The surface that the starting nanobody covered on its target, the protein component of ribonuclease P from Alphaproteobacteria, comprised a loop with acidic side chains, a stretch rich in alanine and glycine, and the nearby end of the C-terminal helix. No binding measurements lie behind this account, and every structure and outcome is a prediction.

Target sequence: MTRLTRRSEYLAANGGKRAPMPGFVLLVRAREDADPTMRIGITVSKKVGNAVARNRVKRRFRALAREVLPAAGIAGADHVLIGRTSAIERPYESLKTELVKALRKVTR

Starting nanobody: QVQLVESGGGLVQPRGSLRLSCAASGFSISNFLMSWYRQAPGKEREMVSTISSTGRSTNYSDSVKGRFTISRDNAKNTVYLHMNSLKPEDTAVYYCNAGLFQLIPWGQGTQVTVSS

Residues are numbered sequentially along each chain, without an antibody numbering scheme. At the start, the binder's CDR2 loop hydrogen-bonded to the target's Glu32 and Ala34. In CDR1, Phe32 rested on target Ile74 and Thr107, and Leu33 on target Ala34 and Gly76. In CDR3, Gly99 made a backbone hydrogen bond with target Ala75, while Leu103 lay against target Arg104. Each design was built from and compared with the best so far, called the reference. All replacements were in the binder.

After L33F+S53K, the binder was predicted to bind far more loosely. Its Leu33 had fitted against target Ala34 and Gly76, and its Ser53 had hydrogen-bonded to target Glu32. The new design had no reliable pose, so crowding by the larger side chains was only a possible explanation. The starting nanobody remained the reference.

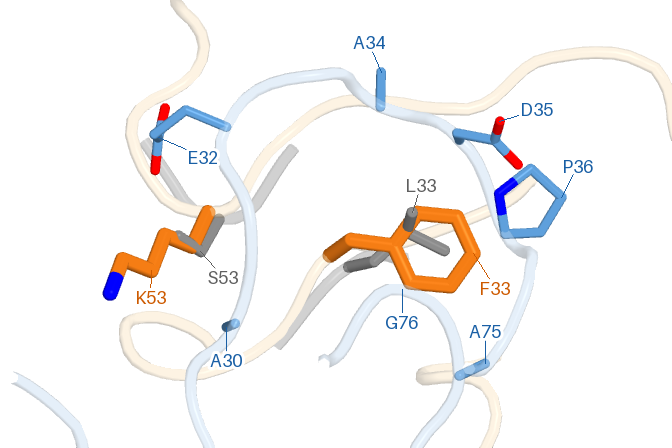
L33F+S53K near target Glu32, Ala34 and Gly76, with old side chains in gray, new ones in orange and target residues in blue. The close-ups each come from a single predicted structure, whose polar contacts are dashed; the text goes by what most predictions agree on, which may be fewer bonds.

Think of F101N+L103F as a predicted upgrade to binding. Binder position 101 only grazed the target before and after. Binder Phe103, however, reached beyond Arg104 to the target's Ala72, Val100, Leu103 and Thr107, and binder Gln102 gained a backbone hydrogen bond with target Ala71. A broad ring covering nonpolar helix surface plausibly helped, though its effect was not isolated. Both replacements entered the reference.

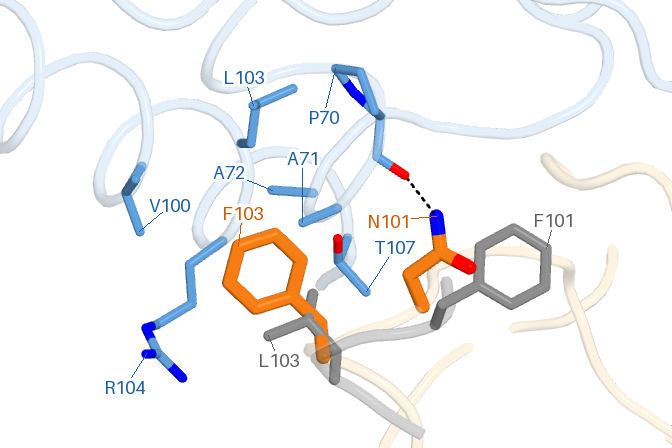
L103F+F101N with target Ala72, Val100, Leu103, Arg104 and Thr107.

L100M+Q102I rendered the modelled binder about as sticky toward the target as before. Binder Met100, like the leucine, scarcely reached target Ala71. Binder Ile102 kept the backbone bond to Ala71, which needs no particular side chain, and rested on that residue as well as Ala72. Neither replacement was kept.

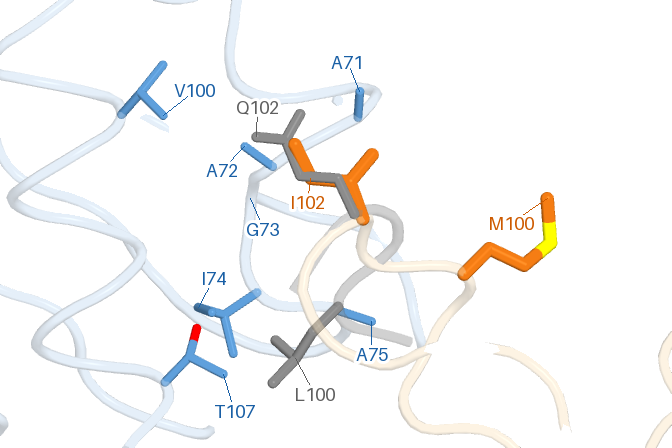
Q102I+L100M beside target Ala71, Ala72 and Ala75.

With S53N+T58E+F103L, the binder was expected to hold on more loosely. Binder Leu103 retreated to target Arg104 alone, giving up the ring's wider coverage. Binder Asn53 lay against target Ala30, and both it and Ser52 lacked the former bonds to target Glu32, while position 58 stayed peripheral. Either region could have explained the decline, and the reference stood.

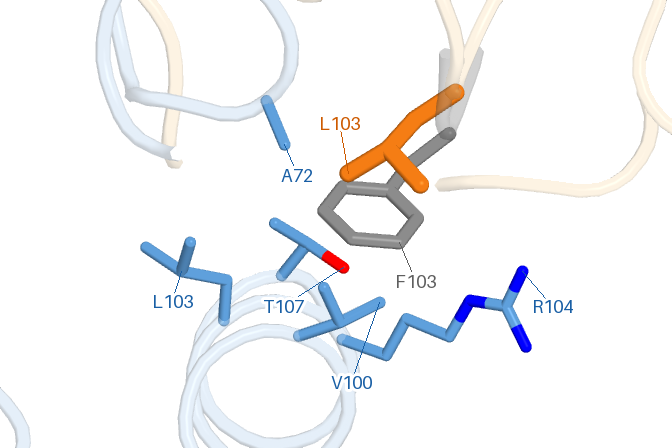
F103L against target Val100, Leu103, Arg104 and Thr107.

F32L+S52A amounted to a predicted downgrade. Binder Leu32 only brushed target Ile74, where phenylalanine had covered Ile74 and Thr107. Binder Ala52 still touched target Glu32 and Ala34 but had no hydroxyl to offer the carboxylate. A new backbone bond from binder Thr54 to Glu32 apparently did not compensate, and the pair was dropped.

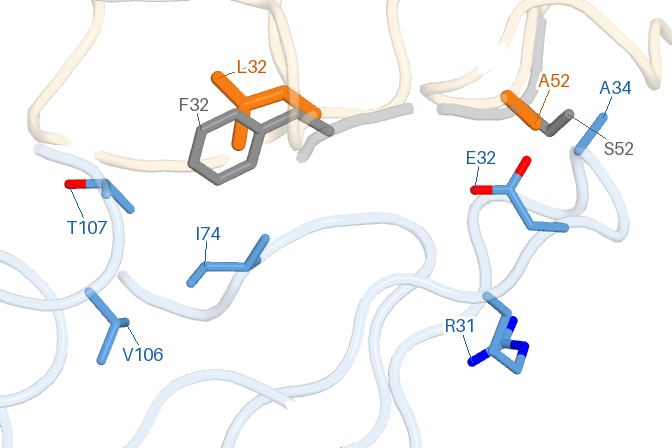
S52A+F32L with target Glu32, Ala34, Ile74 and Thr107.

N31W+S57K+A98I+N101E made the binder far less sticky in the prediction. Binder Trp31 still met target Lys17, and positions 98 and 101 remained marginal. Binder Lys57 lay along target Glu32 and Asp33 but lost serine's bond to the Glu32 backbone, and binder Gln102 lost its bond to target Ala71. Placing a positive charge near the acids evidently could not rescue this combination, which was discarded.

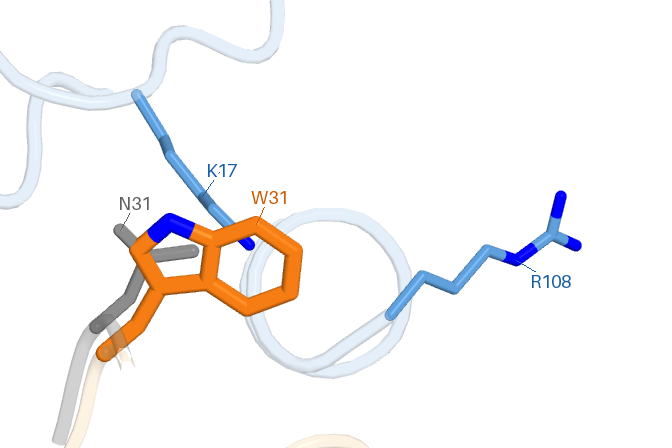
N31W near target Lys17 and Arg108.

After S53A+T54S+L100R+Q102I, the binder was predicted to bind tighter. Binder Ala53 surrendered a hydrogen bond to target Glu32, but Ser54 engaged that residue through both backbone and side chain. Binder Arg100 settled against target Ala75, while Ile102 stayed on target Ala72 without the backbone bond to Ala71. These mixed changes did not clearly explain the gain. All four replacements were carried forward.

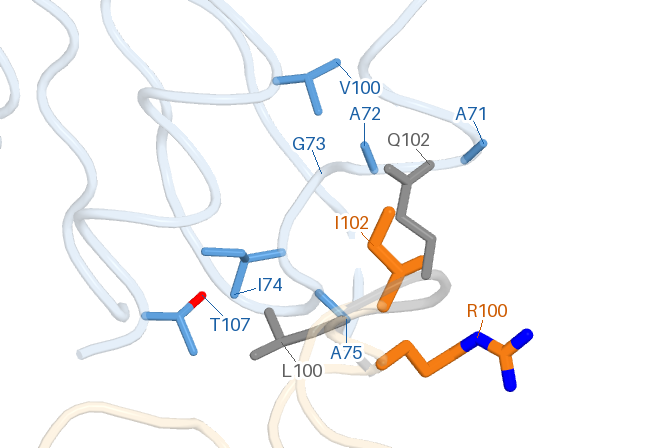
Q102I+L100R with target Ala71, Ala72 and Ala75.

Think of F32Y+L33Y+F103M as a large downgrade to predicted binding. Binder Tyr32 kept phenylalanine's contacts, and Tyr33 spread onto target Asp35, Pro36 and Ala75, while Met103 no longer reached target Val100. Binder Ser52 and Gly99 lost their bonds to target Glu32 and Ala75. An aromatic ring at position 33 may have wedged the partners out of alignment despite touching more surface. The reference was unchanged.

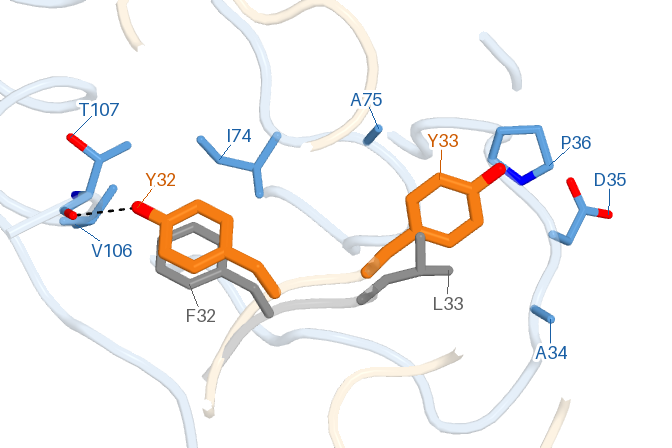
L33Y+F32Y beside target Ala34, Asp35, Pro36, Ile74 and Ala75.

S54T+N101D left the modelled binder less sticky. Binder Thr54 preserved the bonds to target Glu32 and added some packing. Binder Asn101, which in this reference hydrogen-bonded to target Thr107, became an aspartate with no lasting contact. Losing the amide, which can donate hydrogen bonds as a carboxylate cannot, seemed the likelier cause. Neither replacement was retained.

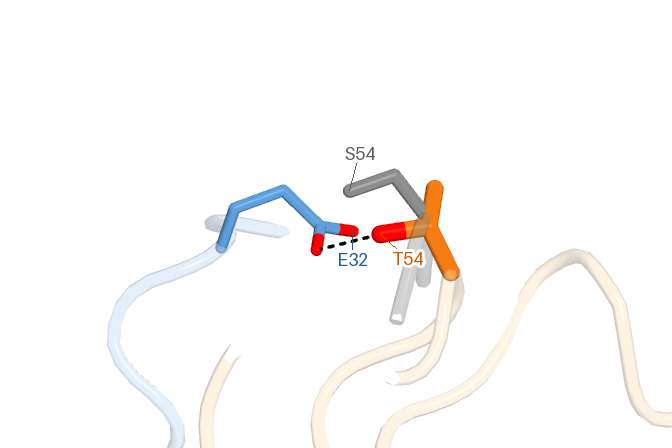
S54T next to target Glu32.

Following F32L+S54D+R100G, the binder was expected to grip more tightly. Binder Leu32 and Gly100 touched the target only lightly, and Asp54 kept its backbone bond to target Glu32 while bringing like charges together. The gains lay elsewhere: binder Val2 and Phe27 met target Arg108, and Asn31 regained target Lys17. Smaller side chains may have let the binder settle differently, although F32L had also appeared in a design predicted to be weaker. The new design became the reference.

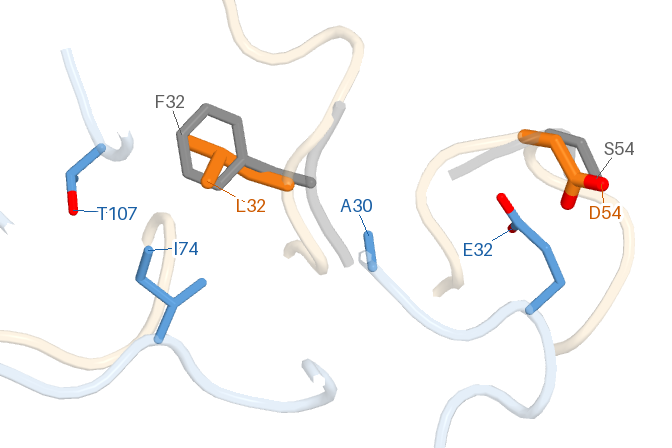
S54D+F32L with target Glu32, Ile74 and Thr107.

G99M+N101S+F103E counted as a severe predicted downgrade. In the reference, binder Gly99 bonded to target Ala75, Asn101 bonded to Thr107 and the backbone of Ala72 and Gly73, and Phe103 covered the helix. No dependable pose emerged for the variant, so blame could not be assigned, though glutamate is chemically a poor match for that largely nonpolar patch. The design was set aside.

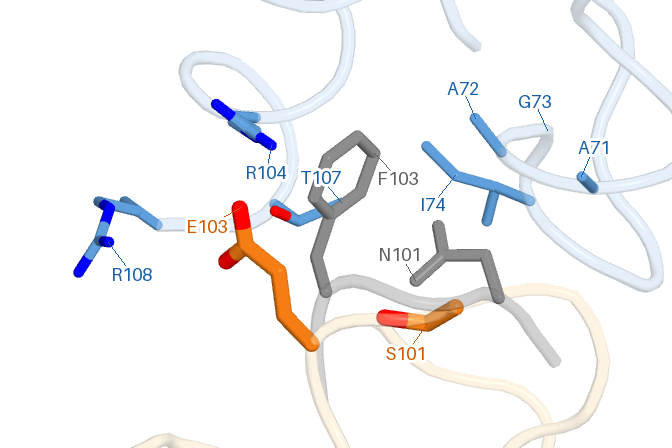
F103E+N101S near target Ala72, Gly73, Arg104 and Thr107.

I102L+I104L rendered the binder less sticky in the model. The binder's leucines kept the isoleucines' contacts, with target Ala71 and Thr107 respectively. Yet binder Gly99 lost its bond to target Ala75, and Asn101 its bond to Thr107. Isoleucine branches close to the backbone and may have helped hold this CDR3 in shape. Both isoleucines stayed.

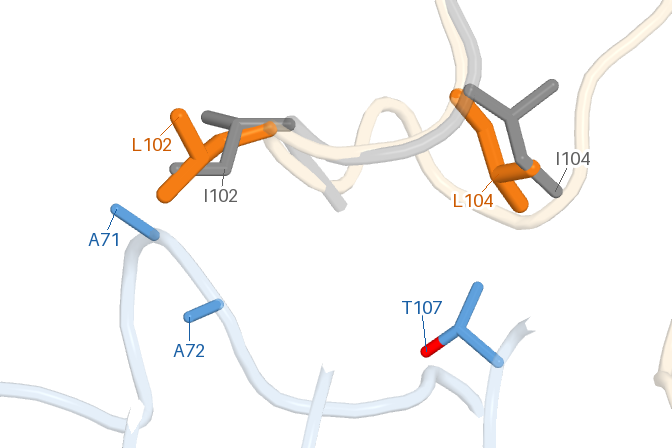
I102L+I104L with target Ala71, Ala72 and Thr107.

After F27M+L32W+F103Y+I104F, the binder was predicted to bind much more weakly. Binder Trp32 gained packing, and Tyr103 kept the helix coverage while bonding to the backbone of target Val100. However, binder Met27 and Phe104 fell away from target Arg108 and Thr107, and the bond between binder Gly99 and target Ala75 vanished. The added bulk perhaps displaced neighboring contacts. Nothing was carried forward.

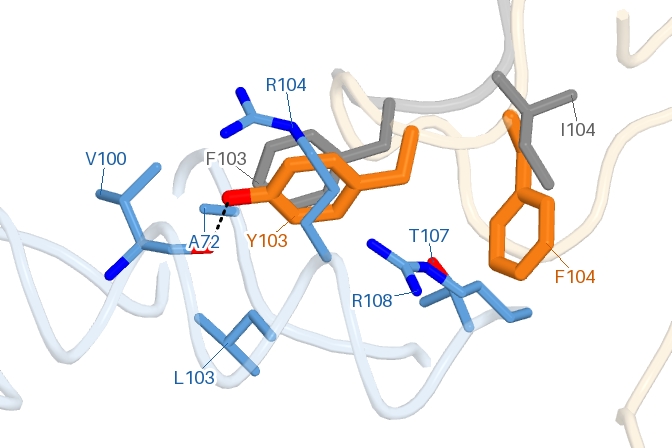
F103Y+I104F against target Val100, Arg104, Thr107 and Arg108.

Think of L32V+A53S as a step down in predicted binding. Binder Ser53 restored hydrogen bonding to target Glu32, while Val32 merely skimmed target Ile74. Binder Val2 and Phe27 both left target Arg108, which suggested that the local gain came with a less favorable overall fit. The reference held.

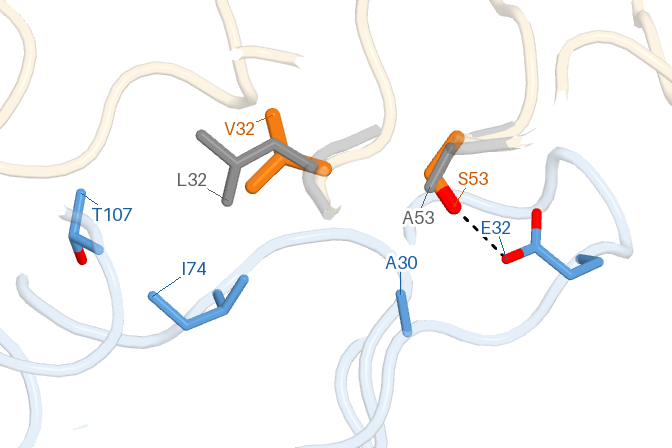
A53S+L32V with target Ala30, Glu32, Ile74 and Thr107.

N59P+G99N+I102L made the modelled binder far less sticky. Binder Pro59 could not donate asparagine's bond to the backbone of target Ala34, and Asn99 pressed on target Ala75 without glycine's backbone bond. Binder Leu102 kept its hold on target Ala71, but contacts with target Lys17 and Arg108 disappeared. Weakened anchoring in both CDR2 and CDR3 was a plausible cause, and the design was dropped.

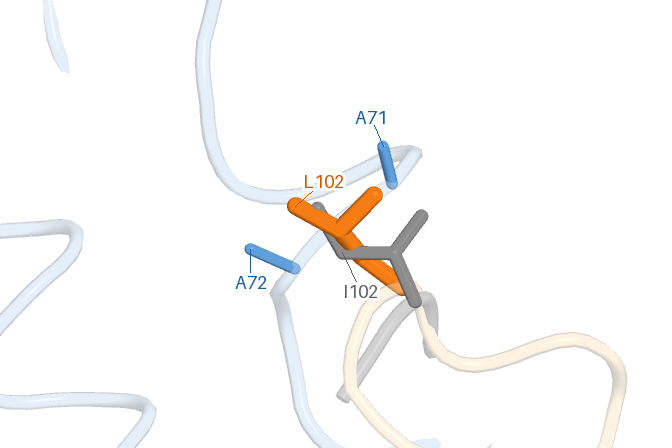
I102L beside target Ala71 and Ala72.

With S57T+G100A, the binder was expected to bind more loosely. Binder Thr57 kept the bond to the backbone of target Glu32 and also touched Ala34, while binder Ala100 gained a backbone bond with target Gly73. Against that, binder Ser52 left Ala34, and Val2 and Phe27 again left target Arg108. The added methyl groups may have been enough to shift the fit. Neither replacement was kept.

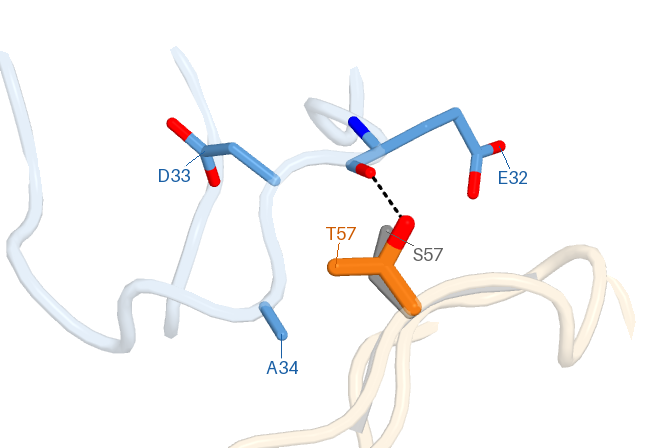
S57T with target Glu32, Asp33 and Ala34.

N31R+L32W+A53Q+N101G was a downgrade to computed binding. Binder Arg31 bonded to the backbone of target Val106 through Arg108 but sat near the like-charged Lys17. Binder Trp32 and Gln53 added packing, whereas Gly101 replaced asparagine's network with a backbone bond to target Gly73. The binder's Val2 and Phe27 also lost Arg108, and its Asp54 lost the bond to target Glu32. These costs apparently outweighed the gains, and the reference remained.

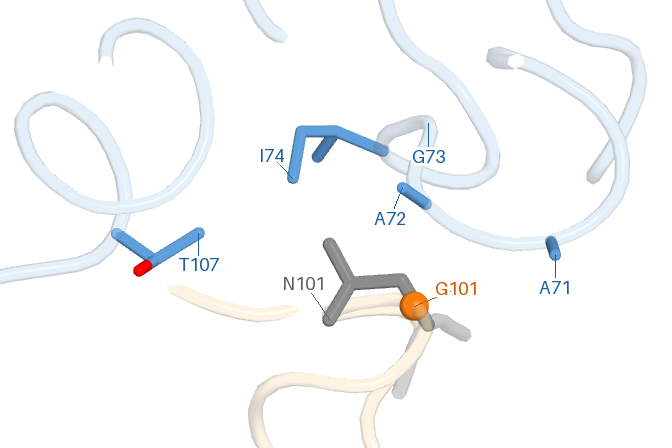
N101G near target Ala72, Gly73 and Thr107.

F27Y+I51R+S52K rendered the binder much less sticky in the prediction. Binder Phe27 had rested on target Arg108, Ile51 had hardly touched the target, and Ser52 had nestled against target Glu32 and Ala34. The variant could not be placed with confidence. Long, charged side chains may have disrupted the compact CDR2, and the replacements were not adopted.

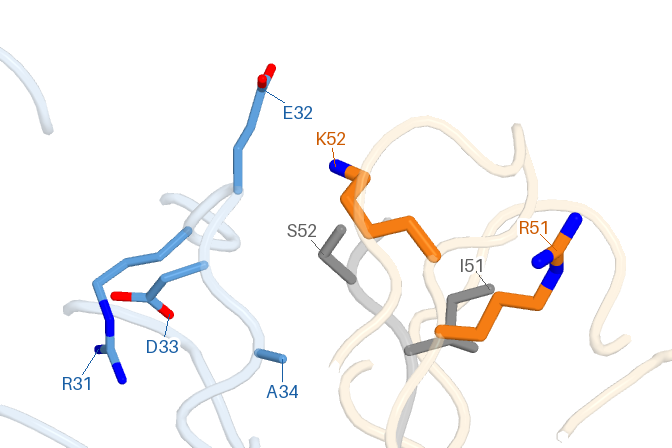
S52K+I51R beside target Glu32, Asp33 and Ala34.

The best design overall was therefore the one completed by F32L+S54D+R100G. Relative to the start, it carried F32L+S53A+T54D+L100G+F101N+Q102I+L103F, had a confidently modelled interface and was predicted to bind far better.

Final nanobody: QVQLVESGGGLVQPRGSLRLSCAASGFSISNLLMSWYRQAPGKEREMVSTISADGRSTNYSDSVKGRFTISRDNAKNTVYLHMNSLKPEDTAVYYCNAGGNIFIPWGQGTQVTVSS

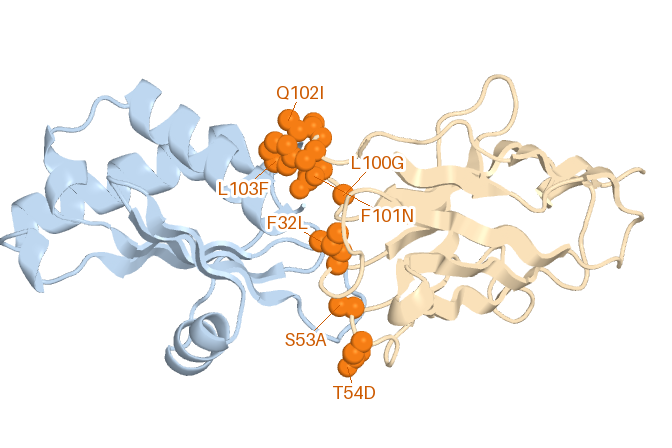
The whole final complex, with the target in pale blue, the binder in pale orange and side chains that differ from the start as orange spheres.

Because replacements always came in groups, preferences at individual positions remained inferences. Against the target's acidic loop, the predictions favored compact hydrogen-bonding side chains: binder Ser52 for the Glu32 carboxylate, Ser57 for its backbone, and Thr50 and Asn59 for the backbone of Ala34. Along target Ala71 to Ala75, they favored a close-fitting CDR3, with glycine at binder positions 99 and 100, an amide at 101 and isoleucine at 102. On the target's terminal helix, they favored binder Phe103 across Val100, Leu103, Arg104 and Thr107, supported by Ile104, with Val2 and Phe27 against target Arg108.

The predictions argued against aromatic rings in place of binder Leu33, larger residues at 99, acids at 101 or 103, and lysines in CDR2, however attractive the target's nearby acids looked. Above all, they favored preserving the fit across the whole site, since extra contact at one position often came with losses elsewhere.